Reading the interface of a minibinder against a globin domain

Our starting design is a 65-residue minibinder whose two helices lie against a mostly helical target, a globin family profile domain-containing protein.

Target sequence: MKLSDLLSIHESLELAAERVDDLVPLVYERFFALRPDARALFGNDALGRGRMFNETLTMILECTQEVGYLEGIVEREVGDHREYGATLSMYESYFEAVVQAMQDAVGESWTPSHEESWRRQLKHLMSIVARHAQIADGPLNH

Starting binder: MPKSLEELVEEFMEEFSAWVSLYFSRGGKMTPEEKEEAKEWGRQIRSDFIEPLEEFEEEEEEEEE

Folding the sequences together gives this model.
Amino acid sequence: MKLSDLLSIHESLELAAERVDDLVPLVYERFFALRPDARALFGNDALGRGRMFNETLTMILECTQEVGYLEGIVEREVGDHREYGATLSMYESYFEAVVQAMQDAVGESWTPSHEESWRRQLKHLMSIVARHAQIADGPLNH
Amino acid sequence: MPKSLEELVEEFMEEFSAWVSLYFSRGGKMTPEEKEEAKEWGRQIRSDFIEPLEEFEEEEEEEEE
């Protein structure tokens, strides 16, 4: 467990909350810029967008601990999003959008430590997502 | 009786997750009063969890071999 990453991520979210009223529009603006094809899947469901971001934060926080409980959460989310046609590359783009939106929200107070911690945890989460989605993304599941 | 690192992390995650849910379940429609309450809750999370957790992090760095 990397305690410093947990503390850094919380600090950045606390700063973001002081600076913006709602992170979800920032995340999805970035996500749809990266993946215009995702708009048809997620663009008309404001509650779904909020739920997905909430679950992403929960999964990021769980990644700072040993993983047994997290595997169940990830399995459910990958299964749900597969039904919507989501791909592994969409998860990757969504996580990039989260970092960009956080940087936008935190602004001048965004530090290299914030960036490193967010990207480390999202890379960790992405590896877990990839393991659970491996069948969908083809034969080279490495 | 002081809390262990594991207890602090577990309680922090529950409280932080609840704070995140409040913030995003409202979709940015919090009144000024609700925003102030959420900010005060964030300060309490810092006092109850972040500050003690930072002490554990500092102890780990000082005991490095």

Every structure and every shift in binding here comes from a computational model, and none has been observed experimentally.

The binder's first helix lays a largely hydrophobic stripe across the target: F12 on L6 and H10, F16 on H10, L13 and L61, V20 on L57, and F24 on L23 and F53. From the second helix, I50 and L53 cover the target's L7, while K35 and R46 form salt bridges with its D21 and E14. Each mutant is made from, and compared with, the best design so far, which we call the reference.

What happens with S25G/G27A? Predicted affinity is far higher, and this mutant becomes the reference. Neither position had a steady contact before. Now G25 grazes the target's V24, G50 and F53, and A27 brushes its D21. Removing the serine side chain may let the helix settle closer, though the two changes cannot be judged separately.

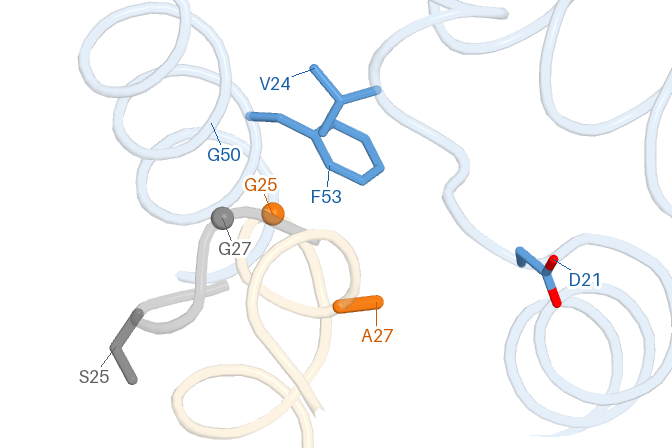
S25G and G27A near target D21, V24, G50 and F53, with the old binder laid onto the new pose (old side chains gray, new orange, target blue). In every panel, a dashed line is a polar contact in that particular model; the discussion ignores those that don't recur across predictions.

How about M13R/R26N? It comes out ahead in the prediction, and both changes are carried forward. R13 keeps methionine's packing on target L6 and adds a hydrogen bond to the backbone of target M1, plausibly helped by arginine's long stem and polar tip. N26, like the arginine before it, only skims target N54.

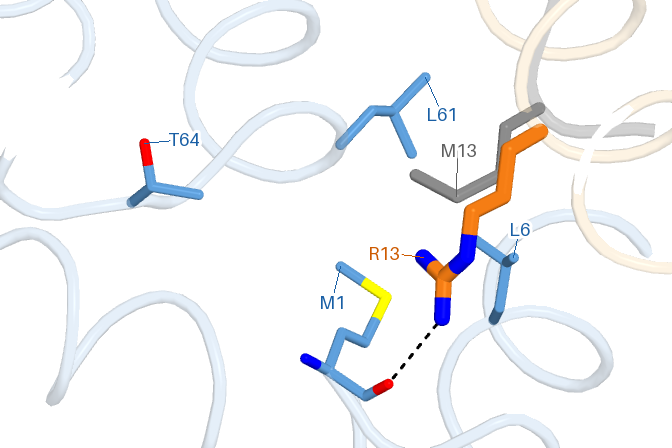
M13R with target M1, L6, L61 and T64.

Where does F16Y/Y23W take us? Far below the reference in predicted affinity. F16 was nestled among the target's L6, I9, H10, L13 and L61, and Y23 rested on its A17. Both replacements are larger and may crowd the interface, but the model finds no reliable placement for this mutant, so that remains a guess.

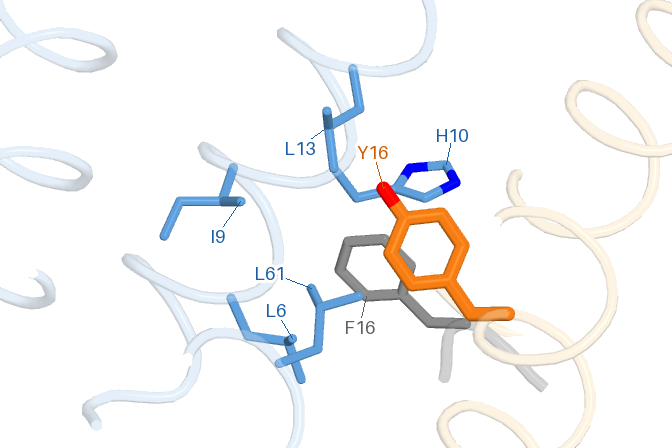
F16Y with target L6, I9, H10, L13 and L61.

What do you expect of F12E/R13Q/A27G? It is predicted to bind far worse. E12 hydrogen-bonds to target H10 but gives up the ring's packing on L6 and L7. Q13 swings from the target's M1 and L6 to its L61 and E62, and G27 leaves its D22. Putting a charge beside leucines is a likely cost.

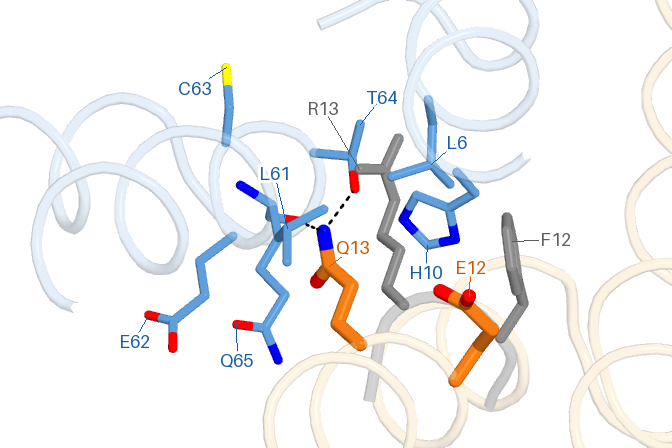
F12E and R13Q with target L6, H10 and L61 through Q65.

And E54D/E57W? It scores level with the reference, which stays. D54 grazes target L7 as the glutamate did, while W57 turns a light touch into packing on the target's L3, S4 and L7. The contacts do not explain why that brings no gain.

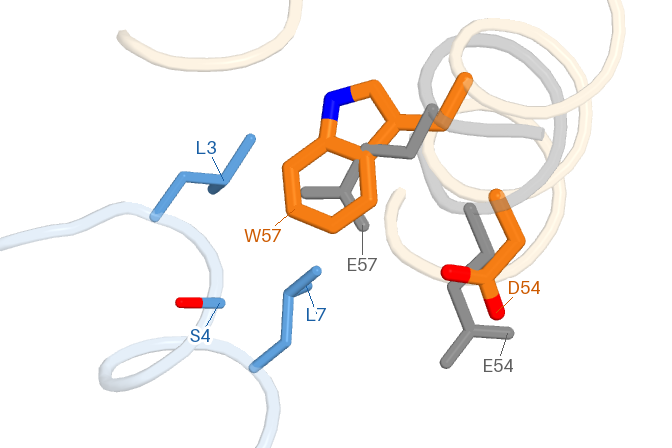
E54D and E57W with target L3, S4 and L7.

How does R13K/N26P fare? It falls far behind in the prediction. K13 still lies on target L6 but loses the hydrogen bond to M1. P26 makes only glancing contacts, and binder S21 loses its backbone hydrogen bond to target N54. Proline lacks an amide hydrogen and may distort the helix here.

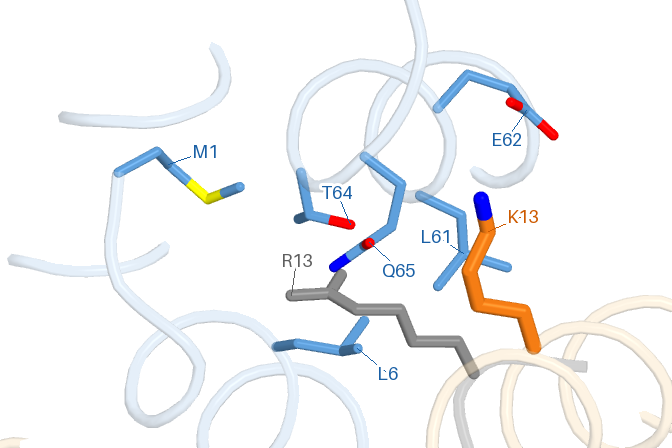
R13K with target M1, L6, L61, E62, T64 and Q65.

What about F12Y/E54R? Predicted affinity is about the same, so neither change is kept. Y12 preserves the packing on the target's L6, L7 and H10 and adds a hydrogen bond to H10, while R54 drifts off its L7. Position 12 seems to accept a hydroxyl when the ring remains.

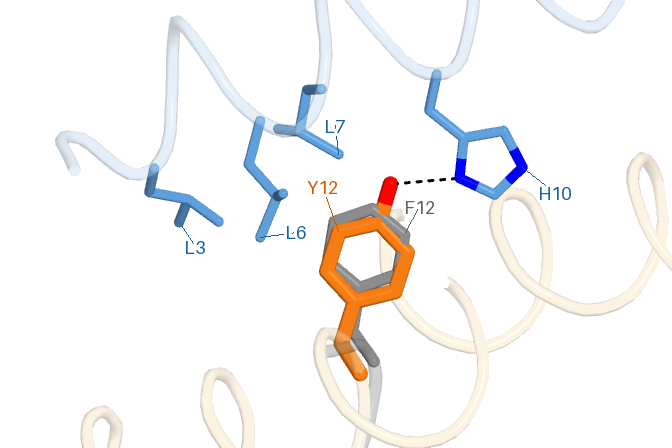
F12Y with target L3, L6, L7 and H10.

What comes of A27Y/I50Q? It scores far below the reference. Y27 adds hydrogen bonds to target D21, and Q50 bonds to the backbone of target L7 while losing isoleucine's packing on H10. Binder V20 and S21, meanwhile, lose their backbone bonds to target N54. The bulky ring or the polar glutamine may be unseating the binder.

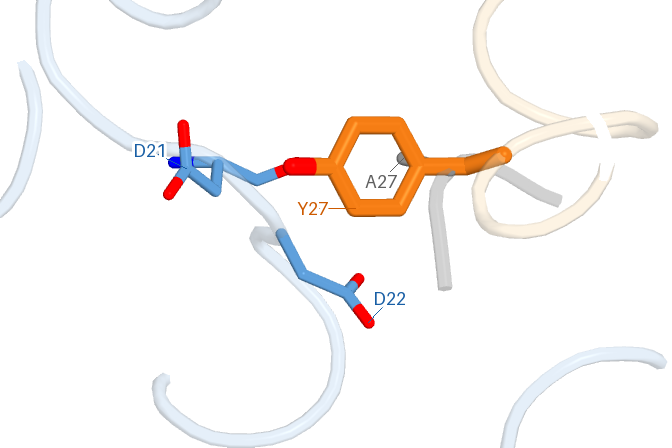
A27Y with target D21 and D22.

And if we make A27G/I45Q/E54S? The prediction hardly moves, and the reference stands. G27 lets go of target D22, Q45 keeps isoleucine's packing on target H10 and adds a hydrogen bond, and S54 still brushes target L7. This suggests that A27 is dispensable, and that G25 mattered more in the first mutant.

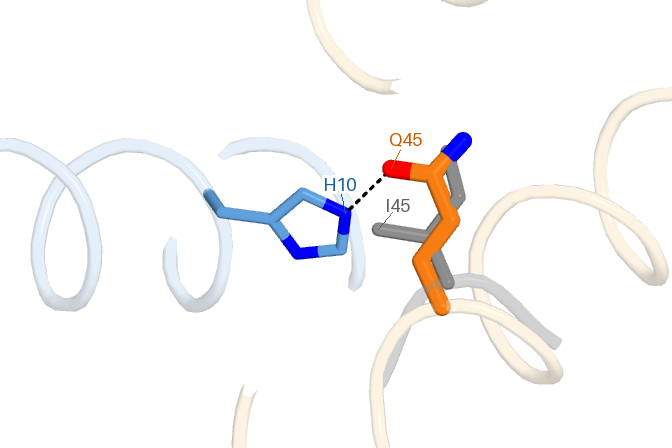
I45Q with target H10.

How does W19F/V20P turn out? Predicted affinity is far lower. W19 spanned the target's H10, L13 and E14, while V20 packed on its L57 and L61 and made a backbone bond to its N54. No trustworthy pose emerges for the mutant, so we can only suspect the smaller ring, a proline kink, or both.

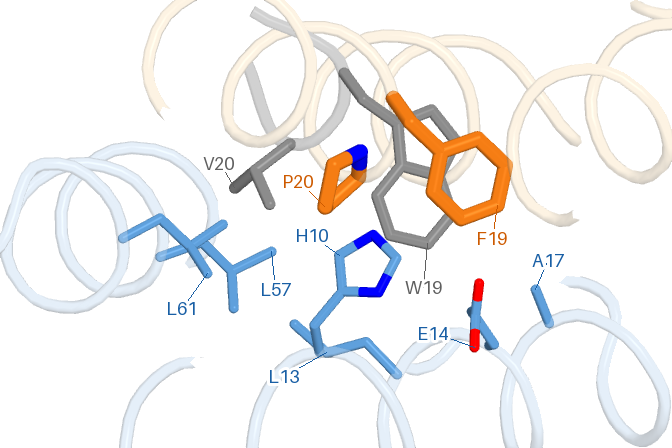
W19F and V20P with target H10, L13, E14, A17, L57 and L61.

What would F16S/W19F/R43I do? This mutant is predicted to bind far worse. S16 hydrogen-bonds to target H10 but abandons the hydrophobic residues around it, F19 scarcely reaches H10, and I43 loses arginine's salt bridge with target E18. With so much removed together, no single change can be blamed.

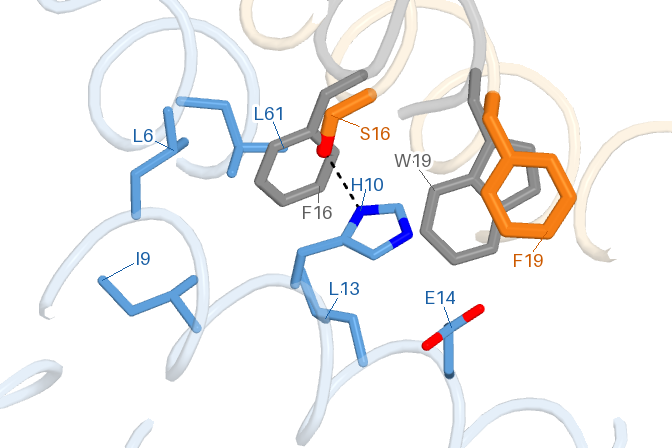
F16S and W19F with target L6, I9, H10, L13, E14 and L61.

Now, what of R43K/E57R? It ties with the reference in the prediction and is not kept. K43 maintains the salt bridge with target E18, so either positive side chain appears to serve. R57, like the glutamate, only skirts the target's L3 and S4, and now grazes L7 too.

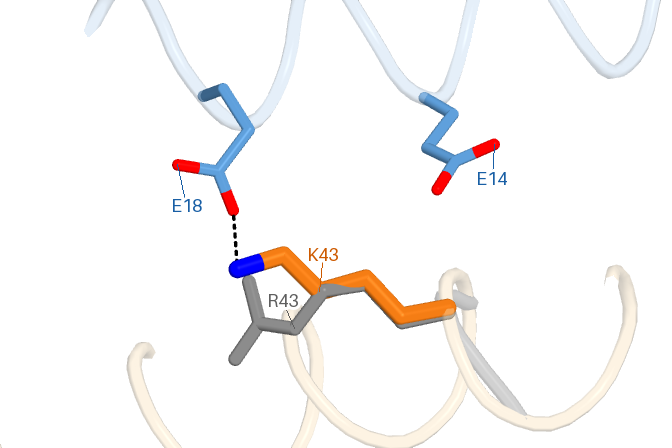
R43K with target E14 and E18.

Where would you place F16S/K39I/E58R? It scores above the reference and replaces it. S16 trades the ring's broad packing for a hydrogen bond to target H10, I39 rests on target A17 as lysine did, and R58 makes no steady contact. Binder G25 and G42 gain backbone bonds to the target's N54 and H10, while V20 and F24 lose theirs to N54. Perhaps a small residue at 16 lets the helices reseat. No change is isolated, but F16S evidently need not be harmful.

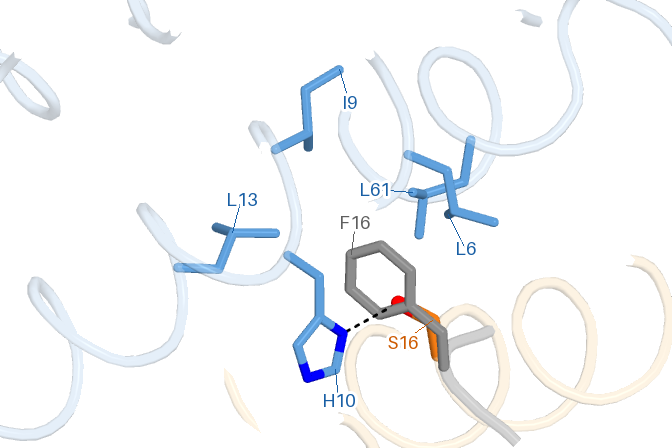
F16S with target L6, I9, H10, L13 and L61.

What follows from S17K/I39L? It comes out behind in the prediction. K17 turns serine's hydrogen bond with target E62 into a salt bridge, and L39 extends from target A17 to E18. Yet binder S21, F24 and K29 lose their holds on the target's N54, F53 and L47, respectively, which may outweigh those additions.

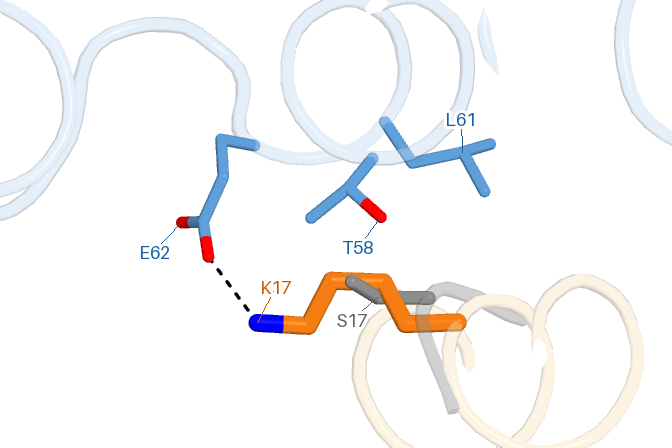
S17K with target T58, L61 and E62.

How about G28P/F56Y? Predicted binding is essentially unchanged, and the reference stays. P28 packs on target D22 where glycine made a backbone hydrogen bond, and position 56 remains away from the target. Proline may be tolerated here because it sits near the end of the helix.

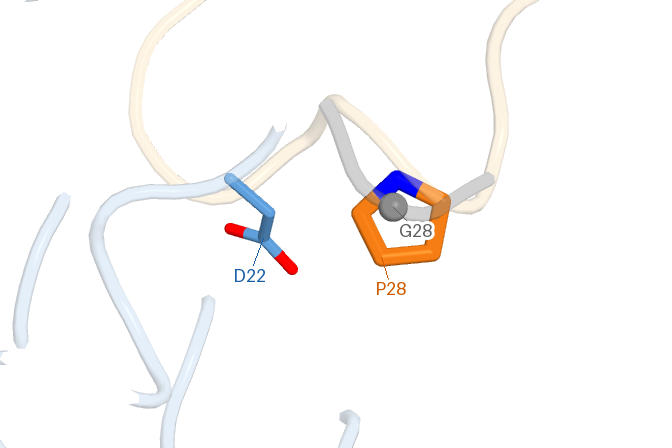
G28P with target D22.

What does V9L/F12L give? Lower predicted affinity. L9 only grazes the target's L3, on which valine packed, and L12 keeps its L6 but loses L7 and H10. Taken with the glutamate and tyrosine mutants, this suggests that position 12 needs a ring's breadth, though V9L may contribute.

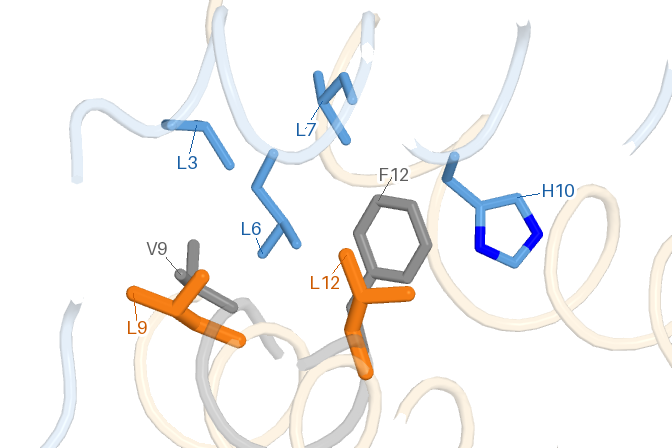
V9L and F12L with target L3, L6, L7 and H10.

And L8I/W19F/R43I? It lands far behind the reference in the prediction. Position 8 has no steady contact either way. F19 keeps target H10 but loses L13 and E14, and I43 touches target E14 but forfeits the salt bridge with E18. W19F and R43I have now appeared together in two heavy predicted losses, so one or both probably matter.

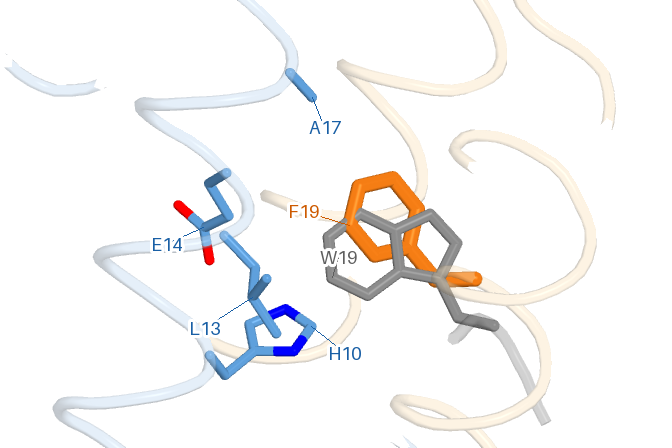
W19F with target H10, L13, E14 and A17.

What happens with V9I/R46K? It scores on a par with the reference and is set aside. I9 packs on target L3 as valine did. K46 still touches target E14 but loses the salt bridge and the packing on H10 and E11. That bridge may therefore contribute less than the structure suggests.

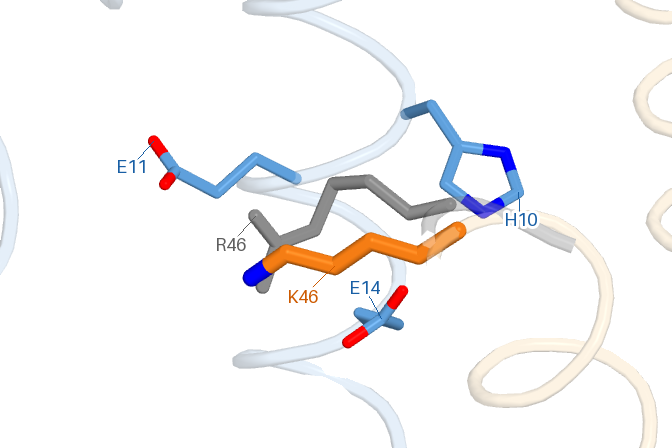
R46K with target H10, E11 and E14.

How does G25S/I39L compare? It is predicted to bind worse. S25 still hydrogen-bonds to target N54, and L39 again spreads onto target E18. The same holds on the target's N54, F53 and L47 vanish as with S17K/I39L. That repetition points to the shared leucine shifting the pose, although the serine may also cost something.

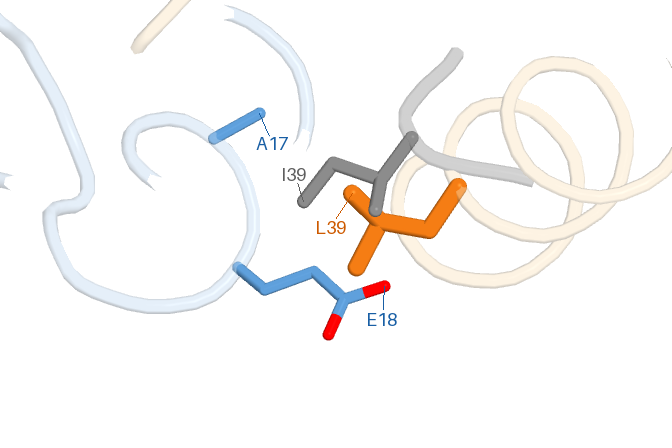
I39L with target A17 and E18.

The best design overall is thus the F16S/K39I/E58R mutant, which also carries S25G/G27A and M13R/R26N. It is predicted to bind far better than the start, and its modelled interface is confident.

Final binder: MPKSLEELVEEFREESSAWVSLYFGNAGKMTPEEKEEAIEWGRQIRSDFIEPLEEFEREEEEEEE

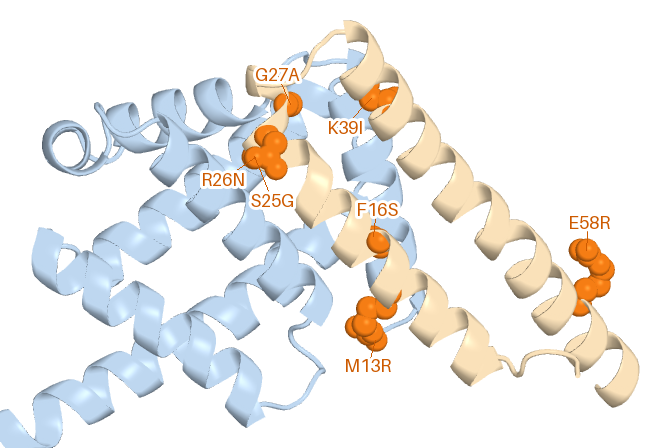
The final complex, target pale blue and binder pale orange, with side chains that differ from the start as orange spheres.

So what does this target want from a binder? The predictions favor an aromatic ring at 12 over the target's L6, L7 and H10, and tryptophan at 19 across its H10, L13 and E14. Hydrophobic V20 and F24 cover the patch around target L57, with V9, I50 and L53 on the target's L3 and L7. They also favor glycine at 25 beside target N54, isoleucine over leucine at 39, and a positive charge at 43 facing target E18. Serine suits position 16 in the final setting, and arginine is the preferred choice at 13, although it has no steady contact in the final model. Positions 54 and 57 appear permissive.

The predictions argue against proline within the first helix at 20 or 26, enlarging 16 and 23 together, and pairing a bulky 27 with a polar 50. Since every mutant combines changes, these preferences are inferences. Throughout, a new hydrogen bond or salt bridge is a poor guide to predicted affinity unless we also ask what the rest of the interface gives up.